Designing an antibody Fv against Aphanomyces thioredoxin

This site on thioredoxin from Aphanomyces poses a problem of mixed chemistry. Its loops and helices present acidic side chains beside a tryptophan, a few other hydrophobic residues and several glycines, which offer only backbone. Carboxylates are costly to strip of water unless they receive polar partners, while nonpolar surfaces call for a close fit. How does one binder serve both?

Target sequence: MTVHEKAFESAADFKAEITKPEYNDKLIIVDFTATWCGPCQAIKPALHDLATAEAGVVFFAIDVDDSDGASGELGISAMPTFHAYKNGNKVGEVVGASIDKLKALVATHK

Starting Fv: VH: EVQLQQSGAELVKPGASVKLSCTASGFPIKNHFMHWVKQRPEQGLEWIGRIHIGLGLIKYDPKFQGKATITADTSSNTAYLQLSSLTSEDTAVYYCARLGLRGYWGQGTTLTVSS VL: DIVLTQSQKFMSTSVGDRVSVTCKASQNIYKNLAWYQQKPGQSPKALIYSATNRYSGVPDRFTGSGSGTDFTLTISNVQSEDLAEYFCQQSYSVPRTFGGGTKLEIK

Predicted starting complex, target first:
């Protein structure tokens, strides 16, 4: 599977997307990222590898320059930040570019 | 409806400082990057910098470092651009803008620096 | 700093024509490019983000294309209200930079 680039004007629009029936019972990992963020860019190959290995997990990438309102409403204050959602609810997060912590989060909730 | 309302035209003397304002309606500025852009007829558009209070981010173009100070006040939903040690090179139209998924620009503030 | 070059400073066209405005970046910026329209006496208006995506409310006759270093804004079926200056802007790095602009005149 790939990491799907998504953009949302608001947290409400984001919430509407992650509650669609196509995501029922699936873990959604959201990468809050920016092109100017070195650690954000450095982790992307490993994130892509994880997305390929975890075919049942949905991966989004949200650029905070495009989705600044949604990111701010969702409480993002450091880059990168990863959120985990399942059935519309936040079930975990990783702040910072740690692929090992992200793999553990995925293993816990998948 | 989203609107960015900028303060009125300024005529100031060299060496002074000025503080331009940009009041937003229709959205809380703490959740958006608020950008400032300088426009002169022969120089085009120059990005000054931006602030995002919620993300804790502020950045300037290096050539405006020391010239420009960008701040924001969430209680009045207003972003500010302060320009110091004014010279004739600071004569321009200054825009505030929100440039995320939807691009909104204020109407511009004309600053004239004249002895 | 990333330099954006709009090699055509002026273009003239007629209502109903198709016109293309080009923008070249000094390095790979992937698809991190926006297009703006500034009509005489007005503030800029956003047209395109991420090289190809129209902002809400922008007519579909405005099309963005390209990636990497070469980008194009195409206006099909040009209308009299398209009289404006068109700027590209990169969103890949800080400081943000703009192209020098292309003024479109409508005969």
């Amino acid at each position: 599977m790939t990491v799907h680039e998504k953009a949302f004007e608001s947290a409400a629009d984001f919430k509407a997307e992650i509650t669609k029936p196509e995501y029922n019972d699936k873990l959604i990992i959201v990468d809050f990222t920016a092109t100017w963020c070195g650690p954000c860019q450095a982790i992307k190959p490993a994130l892509h590898d994880l997305a390929t290995a975890e075919a049942g997990v949905v991966f989004f990438a949200i650029d905070v320059d495009d989705s600044d309102g949604a990111s701010g409403e969702l409480g993002i204050s450091a880059m990168p930040t990863f959120h985990a959602y399942k059935n519309g609810n936040k079930v975990g997060e990783v702040v910072g570019a740690s692929i090992d912590k992200l793999k553990a989060l995925v293993a816990t909730h998948k | 409806e989203v609107q960015l309302q900028q303060s009125g035209a300024e005529l100031v003397k060299p060496g002074a400082s000025v503080k331009l304002s940009c009041t937003a309606s229709g959205f809380p500025i703490k959740n958006h990057f608020m950008h400032w852009v300088k426009q002169r007829p022969e120089q085009g558009l120059e990005w000054i910098g931006r602030i995002h209070i919620g993300l804790g981010l502020i950045k300037y173009d290096p050539k405006f470092q020391g010239k420009a100070t960008i701040t924001a006040d969430t209680s009045s939903n207003t972003a500010y651009l302060q320009l110091s040690s004014l010279t004739s090179e600071d004569t321009a139209v200054y825009y505030c803008a929100r440039l995320g998924l939807r691009g909104y620009w204020g109407q511009g503030t004309t600053l004239t620096v004249s002895s | 700093d990333i330099v954006l070059t709009q090699s055509q400073k002026f273009m003239s066209t007629s209502v109903g024509d198709r016109v293309s405005v080009t923008c070249k970046a000094s390095q790979n910026i992937y698809k991190n490019l926006a297009w703006y329209q500034q009509k005489p006496g007005q503030s800029p208006k956003a047209l395109i983000y991420s090289a190809t995506n129209r902002y809400s409310g922008v007519p579909d006759r405005f099309t963005g294309s390209g990636s990497g270093t070469d980008f194009t804004l195409t206006i099909s079926n040009v209308q009299s209200e398209d009289l404006a200056e068109y700027f590209c802007q990169q969103s890949y790095s800080v400081p943000r930079t703009f192209g020098g602009g292309t003024k479109l005149e409508i005969k």

Every structure and outcome here, including any effect on binding, is inferred by computation and has not been measured. Binder residues carry H: for the heavy chain or L: for the light, and target residues have no prefix. Numbering runs sequentially along each chain and follows no antibody scheme. Each candidate is built from the incumbent, the best design so far, and compared with it.

In the starting model, CDR-H1 lies along target residues D68, G69 and G72, CDR-H2 reaches W36, V64 and I76, and CDR-H3 covers F8 and E9. H:R50 and L:R96 both form salt bridges with D65, while H:R98 and H:R102 pair with E9.

(1) H:L55V is far inferior by the score. In the incumbent, this CDR-H2 leucine rests against V64 and I76, two of the target's hydrophobic residues. With valine, the complex cannot be modelled reliably. Valine is just as nonpolar but is shorter and branches closer to the backbone, so the likely problem is reach.

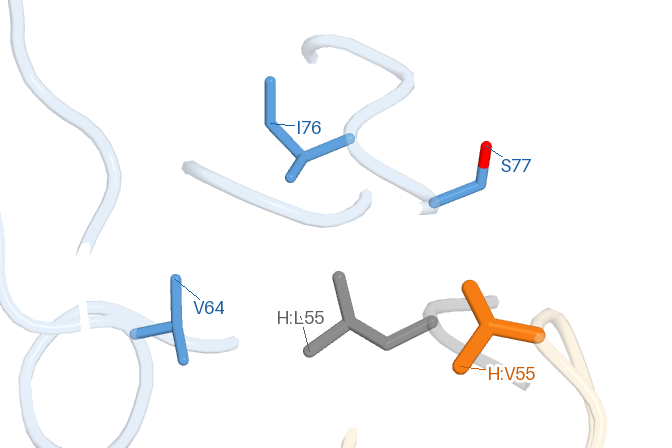
H:L55V laid onto the incumbent's pose near V64, I76 and S77, with the old side chain gray, the new one orange and target residues blue. The close-ups each come from a single predicted structure, whose polar contacts are dashed; the text goes by what most predictions agree on, which may be fewer bonds.

(2) With L:S91Y, the candidate is inferior by a wide margin on the score. The CDR-L3 serine only grazes T35, and the tyrosine version has no dependable binding geometry. Slight contact need not mean spare room: a large ring may crowd its neighbours, including L:Y92, which hydrogen-bonds to T35.

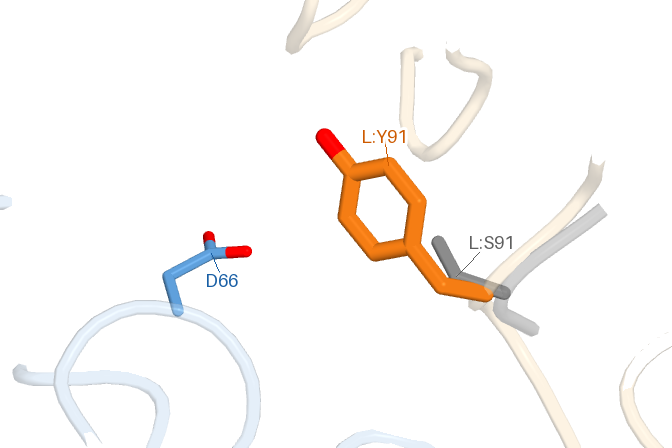
L:S91Y laid onto the incumbent's pose, with target residue D66.

(3) H:L101I gives a candidate that is inferior by the score. This CDR-H3 leucine lies against F8 and E9, and its backbone hydrogen-bonds to the backbone of D66. Isoleucine leaves the docking uncertain. The two side chains are isomers, which points to shape: a branch next to the main chain could disturb either the packing or the hydrogen bond.

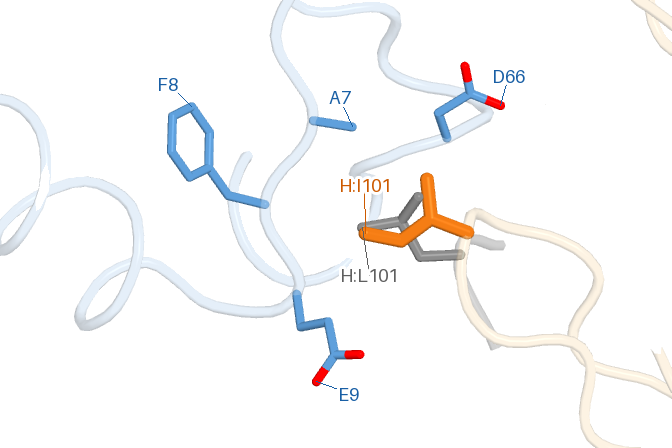
H:L101I with target residues A7, F8, E9 and D66.

(4) The score rates H:L99Q as greatly inferior. The leucine, also in CDR-H3, merely brushes D65, and the glutamine variant finds no convincing placement. So faint a contact does not explain the result. Perhaps the leucine supports the loop from within, a task for which a polar amide is less suited.

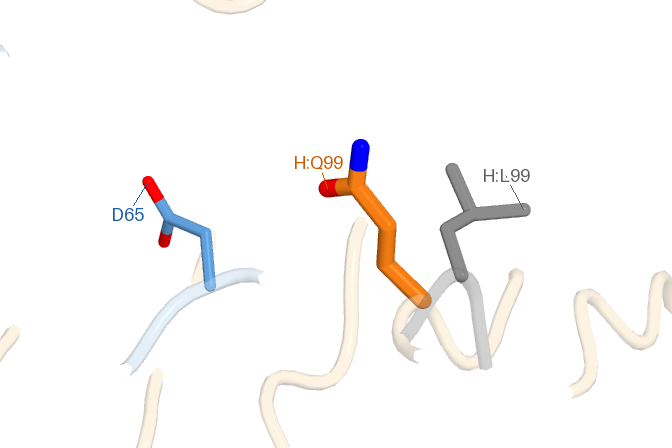
H:L99Q with target residue D65.

(5) H:H32N, in CDR-H1, comes out inferior by the score. The histidine hydrogen-bonds to D68 and lies against both D68 and G69. Asparagine can also donate a hydrogen bond, yet no trustworthy complex emerges. It may be too small to cover the surface that the ring covers.

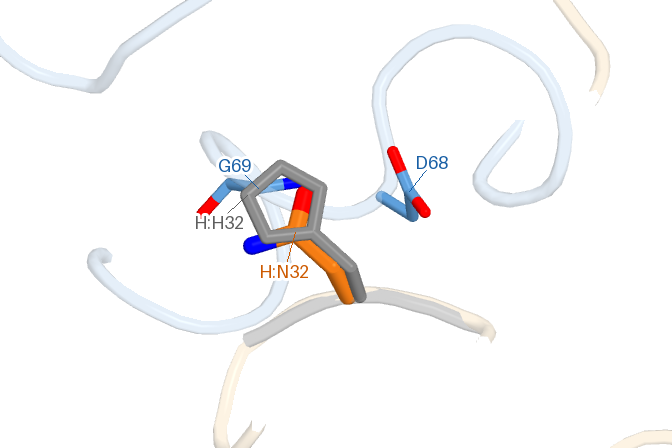
H:H32N with target residues D68 and G69.

(6) Next door, H:N31Y is much inferior by the score. The asparagine sits against G72, and its backbone makes a hydrogen bond with that of G69. After the substitution, the model is unsure where the Fv belongs. Tyrosine has the same backbone groups, so a plausible cause is that its bulk prevents this close approach to the helix.

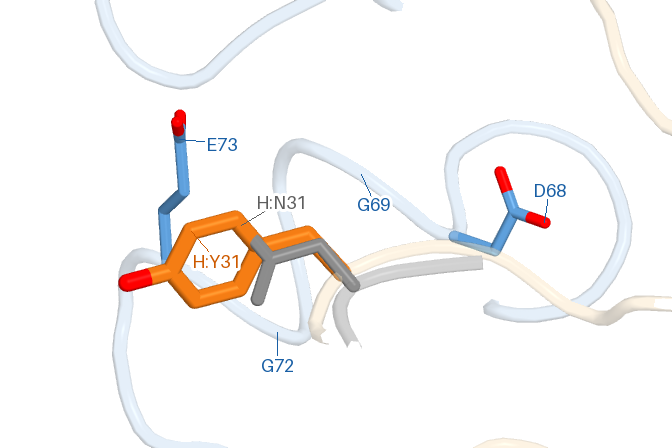
H:N31Y with target residues D68, G69, G72 and E73.

(7) H:R50L is about level with the incumbent by the score and is not adopted. The CDR-H2 arginine's salt bridge with D65 disappears, and leucine makes no lasting contact in its place. Elsewhere, the bridge between H:R98 and E9 goes too, while H:F33 gains contact with W36 and H:L55 with S77. The new packing may offset the lost bridges, or those bridges may contribute little. D65 still has L:R96 as a partner.

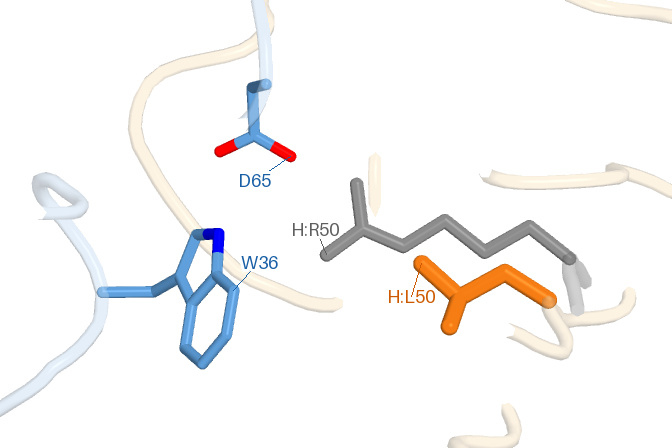
H:R50L with target residues W36 and D65.

(8) By the score, H:H32Q is far inferior. The histidine's contacts with D68 and G69 give way to a complex too uncertain to interpret. Glutamine reaches farther than asparagine and fares badly too, suggesting that a longer amide is no substitute for a flat ring.

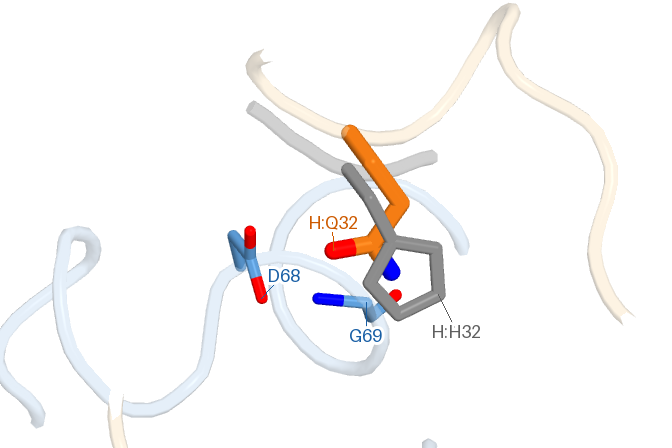
H:H32Q laid onto the incumbent's pose near D68 and G69.

(9) H:G100H yields a heavily inferior candidate by the score. This CDR-H3 glycine passes lightly over D65, D66 and D68. Histidine could in principle hydrogen-bond to an aspartate, but the variant has no credible docked structure. There may be no room for its ring, or the loop may need a backbone conformation that glycine adopts most easily.

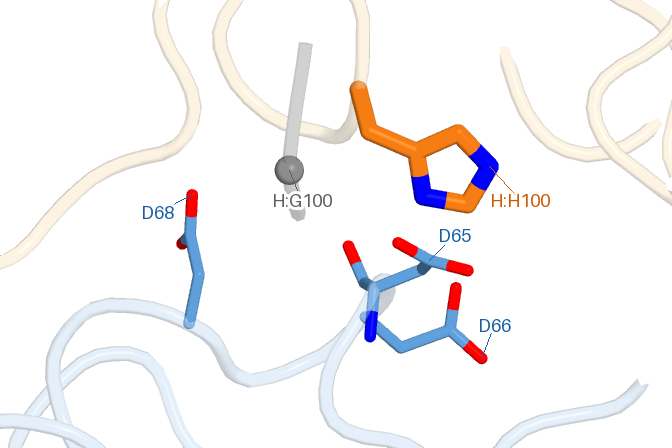
H:G100H with target residues D65, D66 and D68.

(10) For H:H32K, the score is far inferior. Lysine brings a positive charge to where histidine meets D68 and G69, yet the Fv cannot be placed with any assurance. Opposite charge is evidently not enough, and a flexible chain probably covers this stretch of helix less well than a ring.

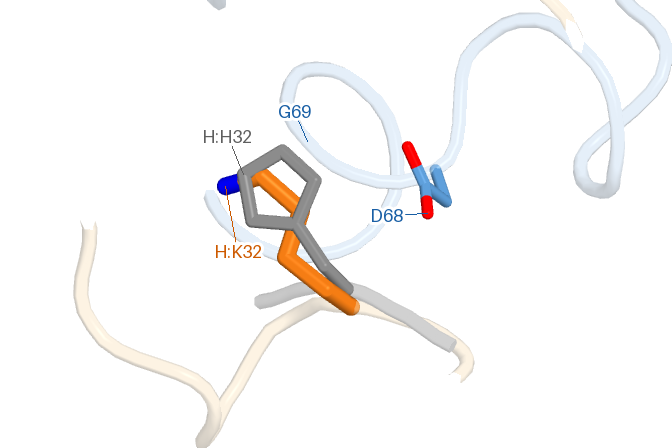
H:H32K with target residues D68 and G69.

(11) H:R50F is superior by the score and becomes the incumbent. In place of arginine's salt bridge to D65, phenylalanine packs against W36, and H:F33 and L:V94 also come into contact with that tryptophan. The H:R98 bridge to E9 is lost. Leucine at this position gives up the same bridges but makes no steady contact with W36 and only draws level. The gain therefore seems to come from building a nonpolar, partly aromatic cluster around the indole.

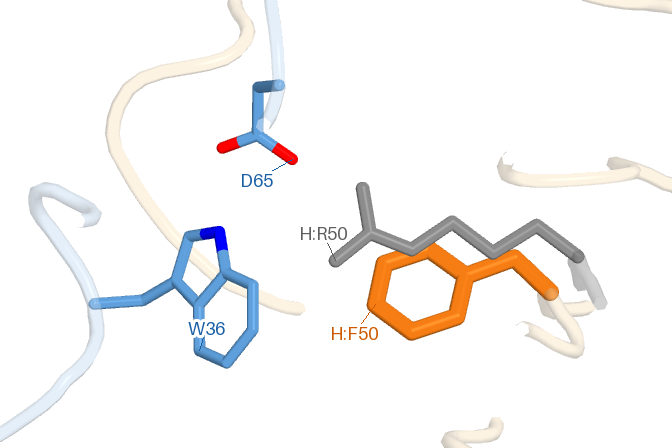
H:R50F with target residues W36 and D65.

(12) L:R96S, made on this new incumbent, is far inferior by the score. The CDR-L3 arginine forms a salt bridge with D65, and with serine the predicted complex is no longer reliable. Since H:R50 is already gone, this substitution removes the aspartate's remaining positive partner. The carboxylate may tolerate losing one arginine but not both, although the space left by a small serine could also matter.

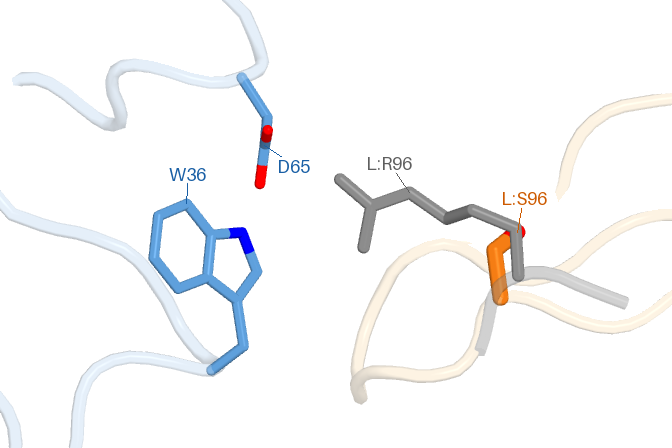
L:R96S with target residues W36 and D65.

(13) The candidate carrying H:G54V is superior by the score and takes over as incumbent. The CDR-H2 glycine only skims I76 and S77, whereas valine settles against G72 and G75. Nearby, H:H52 gains a hydrogen bond to the backbone of D68. Target glycines leave shallow spaces, and a compact nonpolar side chain plausibly fills one here while helping to seat the loop.

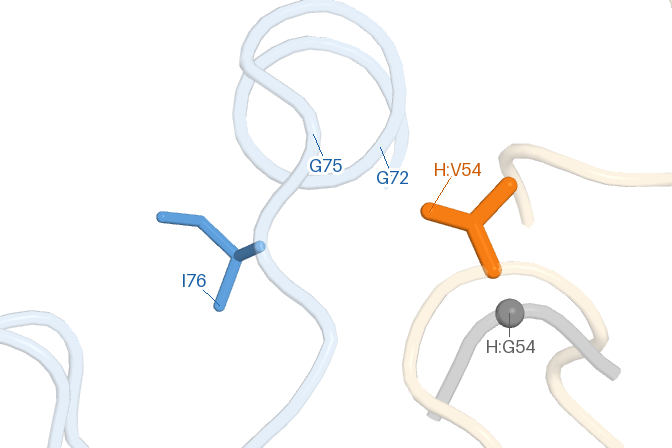
H:G54V with target residues G72, G75 and I76.

(14) H:H32Y proves superior by the score and is carried forward. In the incumbent, histidine hydrogen-bonds to D68 and packs against it, but no longer holds contact with G69. Tyrosine gives up the hydrogen bond and lies across both residues. Together with the asparagine, glutamine and lysine results, obtained on the starting design, this suggests that aromatic coverage matters more here than a polar bond to D68.

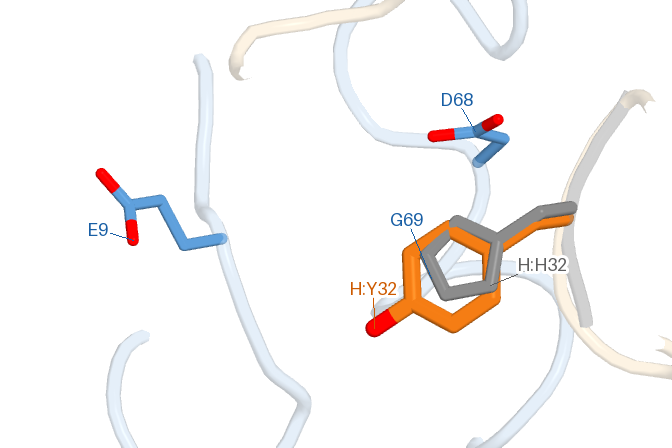
H:H32Y with target residues E9, D68 and G69.

(15) H:Y32R is inferior by the score, so tyrosine stays. Arginine keeps the packing on D68 and G69 and adds a salt bridge with E73, but its neighbours rearrange. H:N31 exchanges its backbone hydrogen bond with G69 for a bond to the backbone of G72. H:V54 leaves G72 and G75 and, along with H:L55, touches S77. The new bridge apparently does not repay the altered fit along the helix.

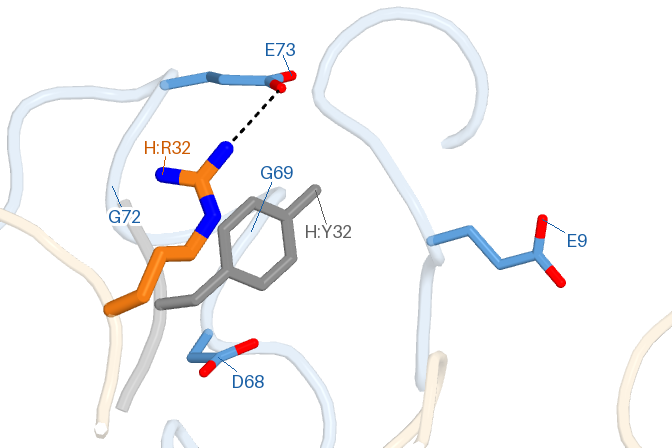
H:Y32R with target residues E9, D68, G69, G72 and E73.

(16) With H:G103A, the score is superior, and the candidate replaces the incumbent. Neither glycine nor alanine at this CDR-H3 position keeps any contact with the target. The change at the interface is that the adjacent H:R102 regains its packing against E9. The benefit is presumably indirect: alanine restricts the backbone and may steady the loop that presents the arginine.

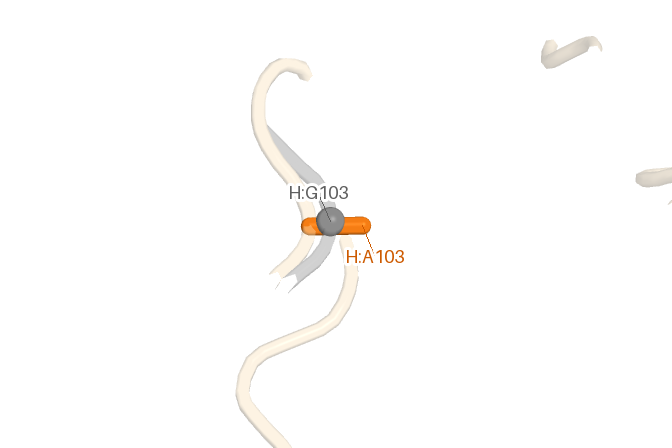
H:G103A, with no target residue close enough to be drawn.

(17) H:F33K is inferior by the score, and by a large margin. This CDR-H1 phenylalanine lies over V64, D65 and D68 and makes a backbone hydrogen bond to D68. With lysine, no reliable arrangement of the partners is found. Despite the two aspartates, the position seems to need a broad nonpolar face, which a charged, flexible chain cannot supply.

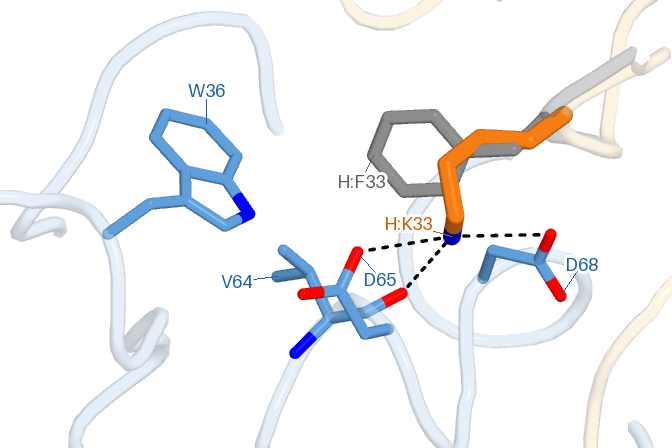
H:F33K with target residues W36, V64, D65 and D68.

The best design overall is candidate 16, which combines H:R50F+H:G54V+H:H32Y+H:G103A. It is far superior to the starting Fv by the score, and its interface is predicted with confidence.

Final Fv: VH: EVQLQQSGAELVKPGASVKLSCTASGFPIKNYFMHWVKQRPEQGLEWIGFIHIVLGLIKYDPKFQGKATITADTSSNTAYLQLSSLTSEDTAVYYCARLGLRAYWGQGTTLTVSS VL: DIVLTQSQKFMSTSVGDRVSVTCKASQNIYKNLAWYQQKPGQSPKALIYSATNRYSGVPDRFTGSGSGTDFTLTISNVQSEDLAEYFCQQSYSVPRTFGGGTKLEIK

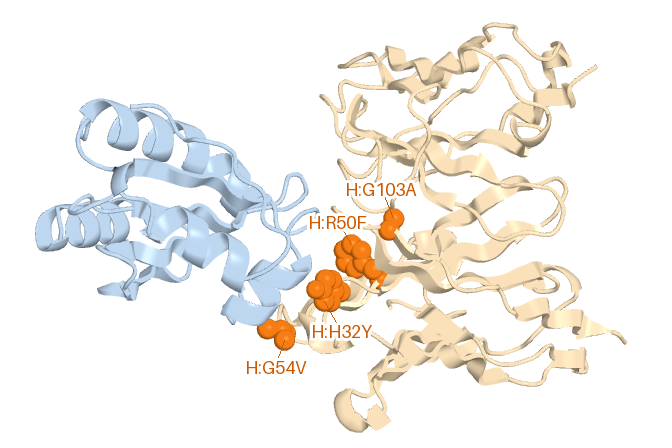
The whole final complex, with the target pale blue, the binder pale orange and the side chains that differ from the start as orange spheres.

What, then, does this target want? The predictions favor close nonpolar and aromatic packing, even on so acidic a surface. W36 is best met by an aromatic ring at H:50, flanked by H:L57 and L:V94. The stretch from V64 to G69 favors rings at H:32 and H:33. A compact valine at H:54 suits G72 and G75, while leucine is preferred to valine at H:55, against V64 and I76, and to isoleucine at H:101, against F8 and E9.

Polar contacts in the final model are selective. L:R96 pairs with D65 and H:R102 with E9, the latter perhaps helped by alanine at H:103. Hydrogen bonds involving backbone link H:N31 to G69, H:F33 and H:H52 to D68, and L:Y92 to T35.

The predictions argue against bulky rings at H:31, H:100 and L:91, against a polar amide at H:32 or H:99, and against removing the remaining arginine beside D65. They also discourage trading the CDR-H1 rings for positive charges simply because acidic residues are near. They favor a binder that keeps a positive partner for D65 and E9 and otherwise follows the shape of the surface.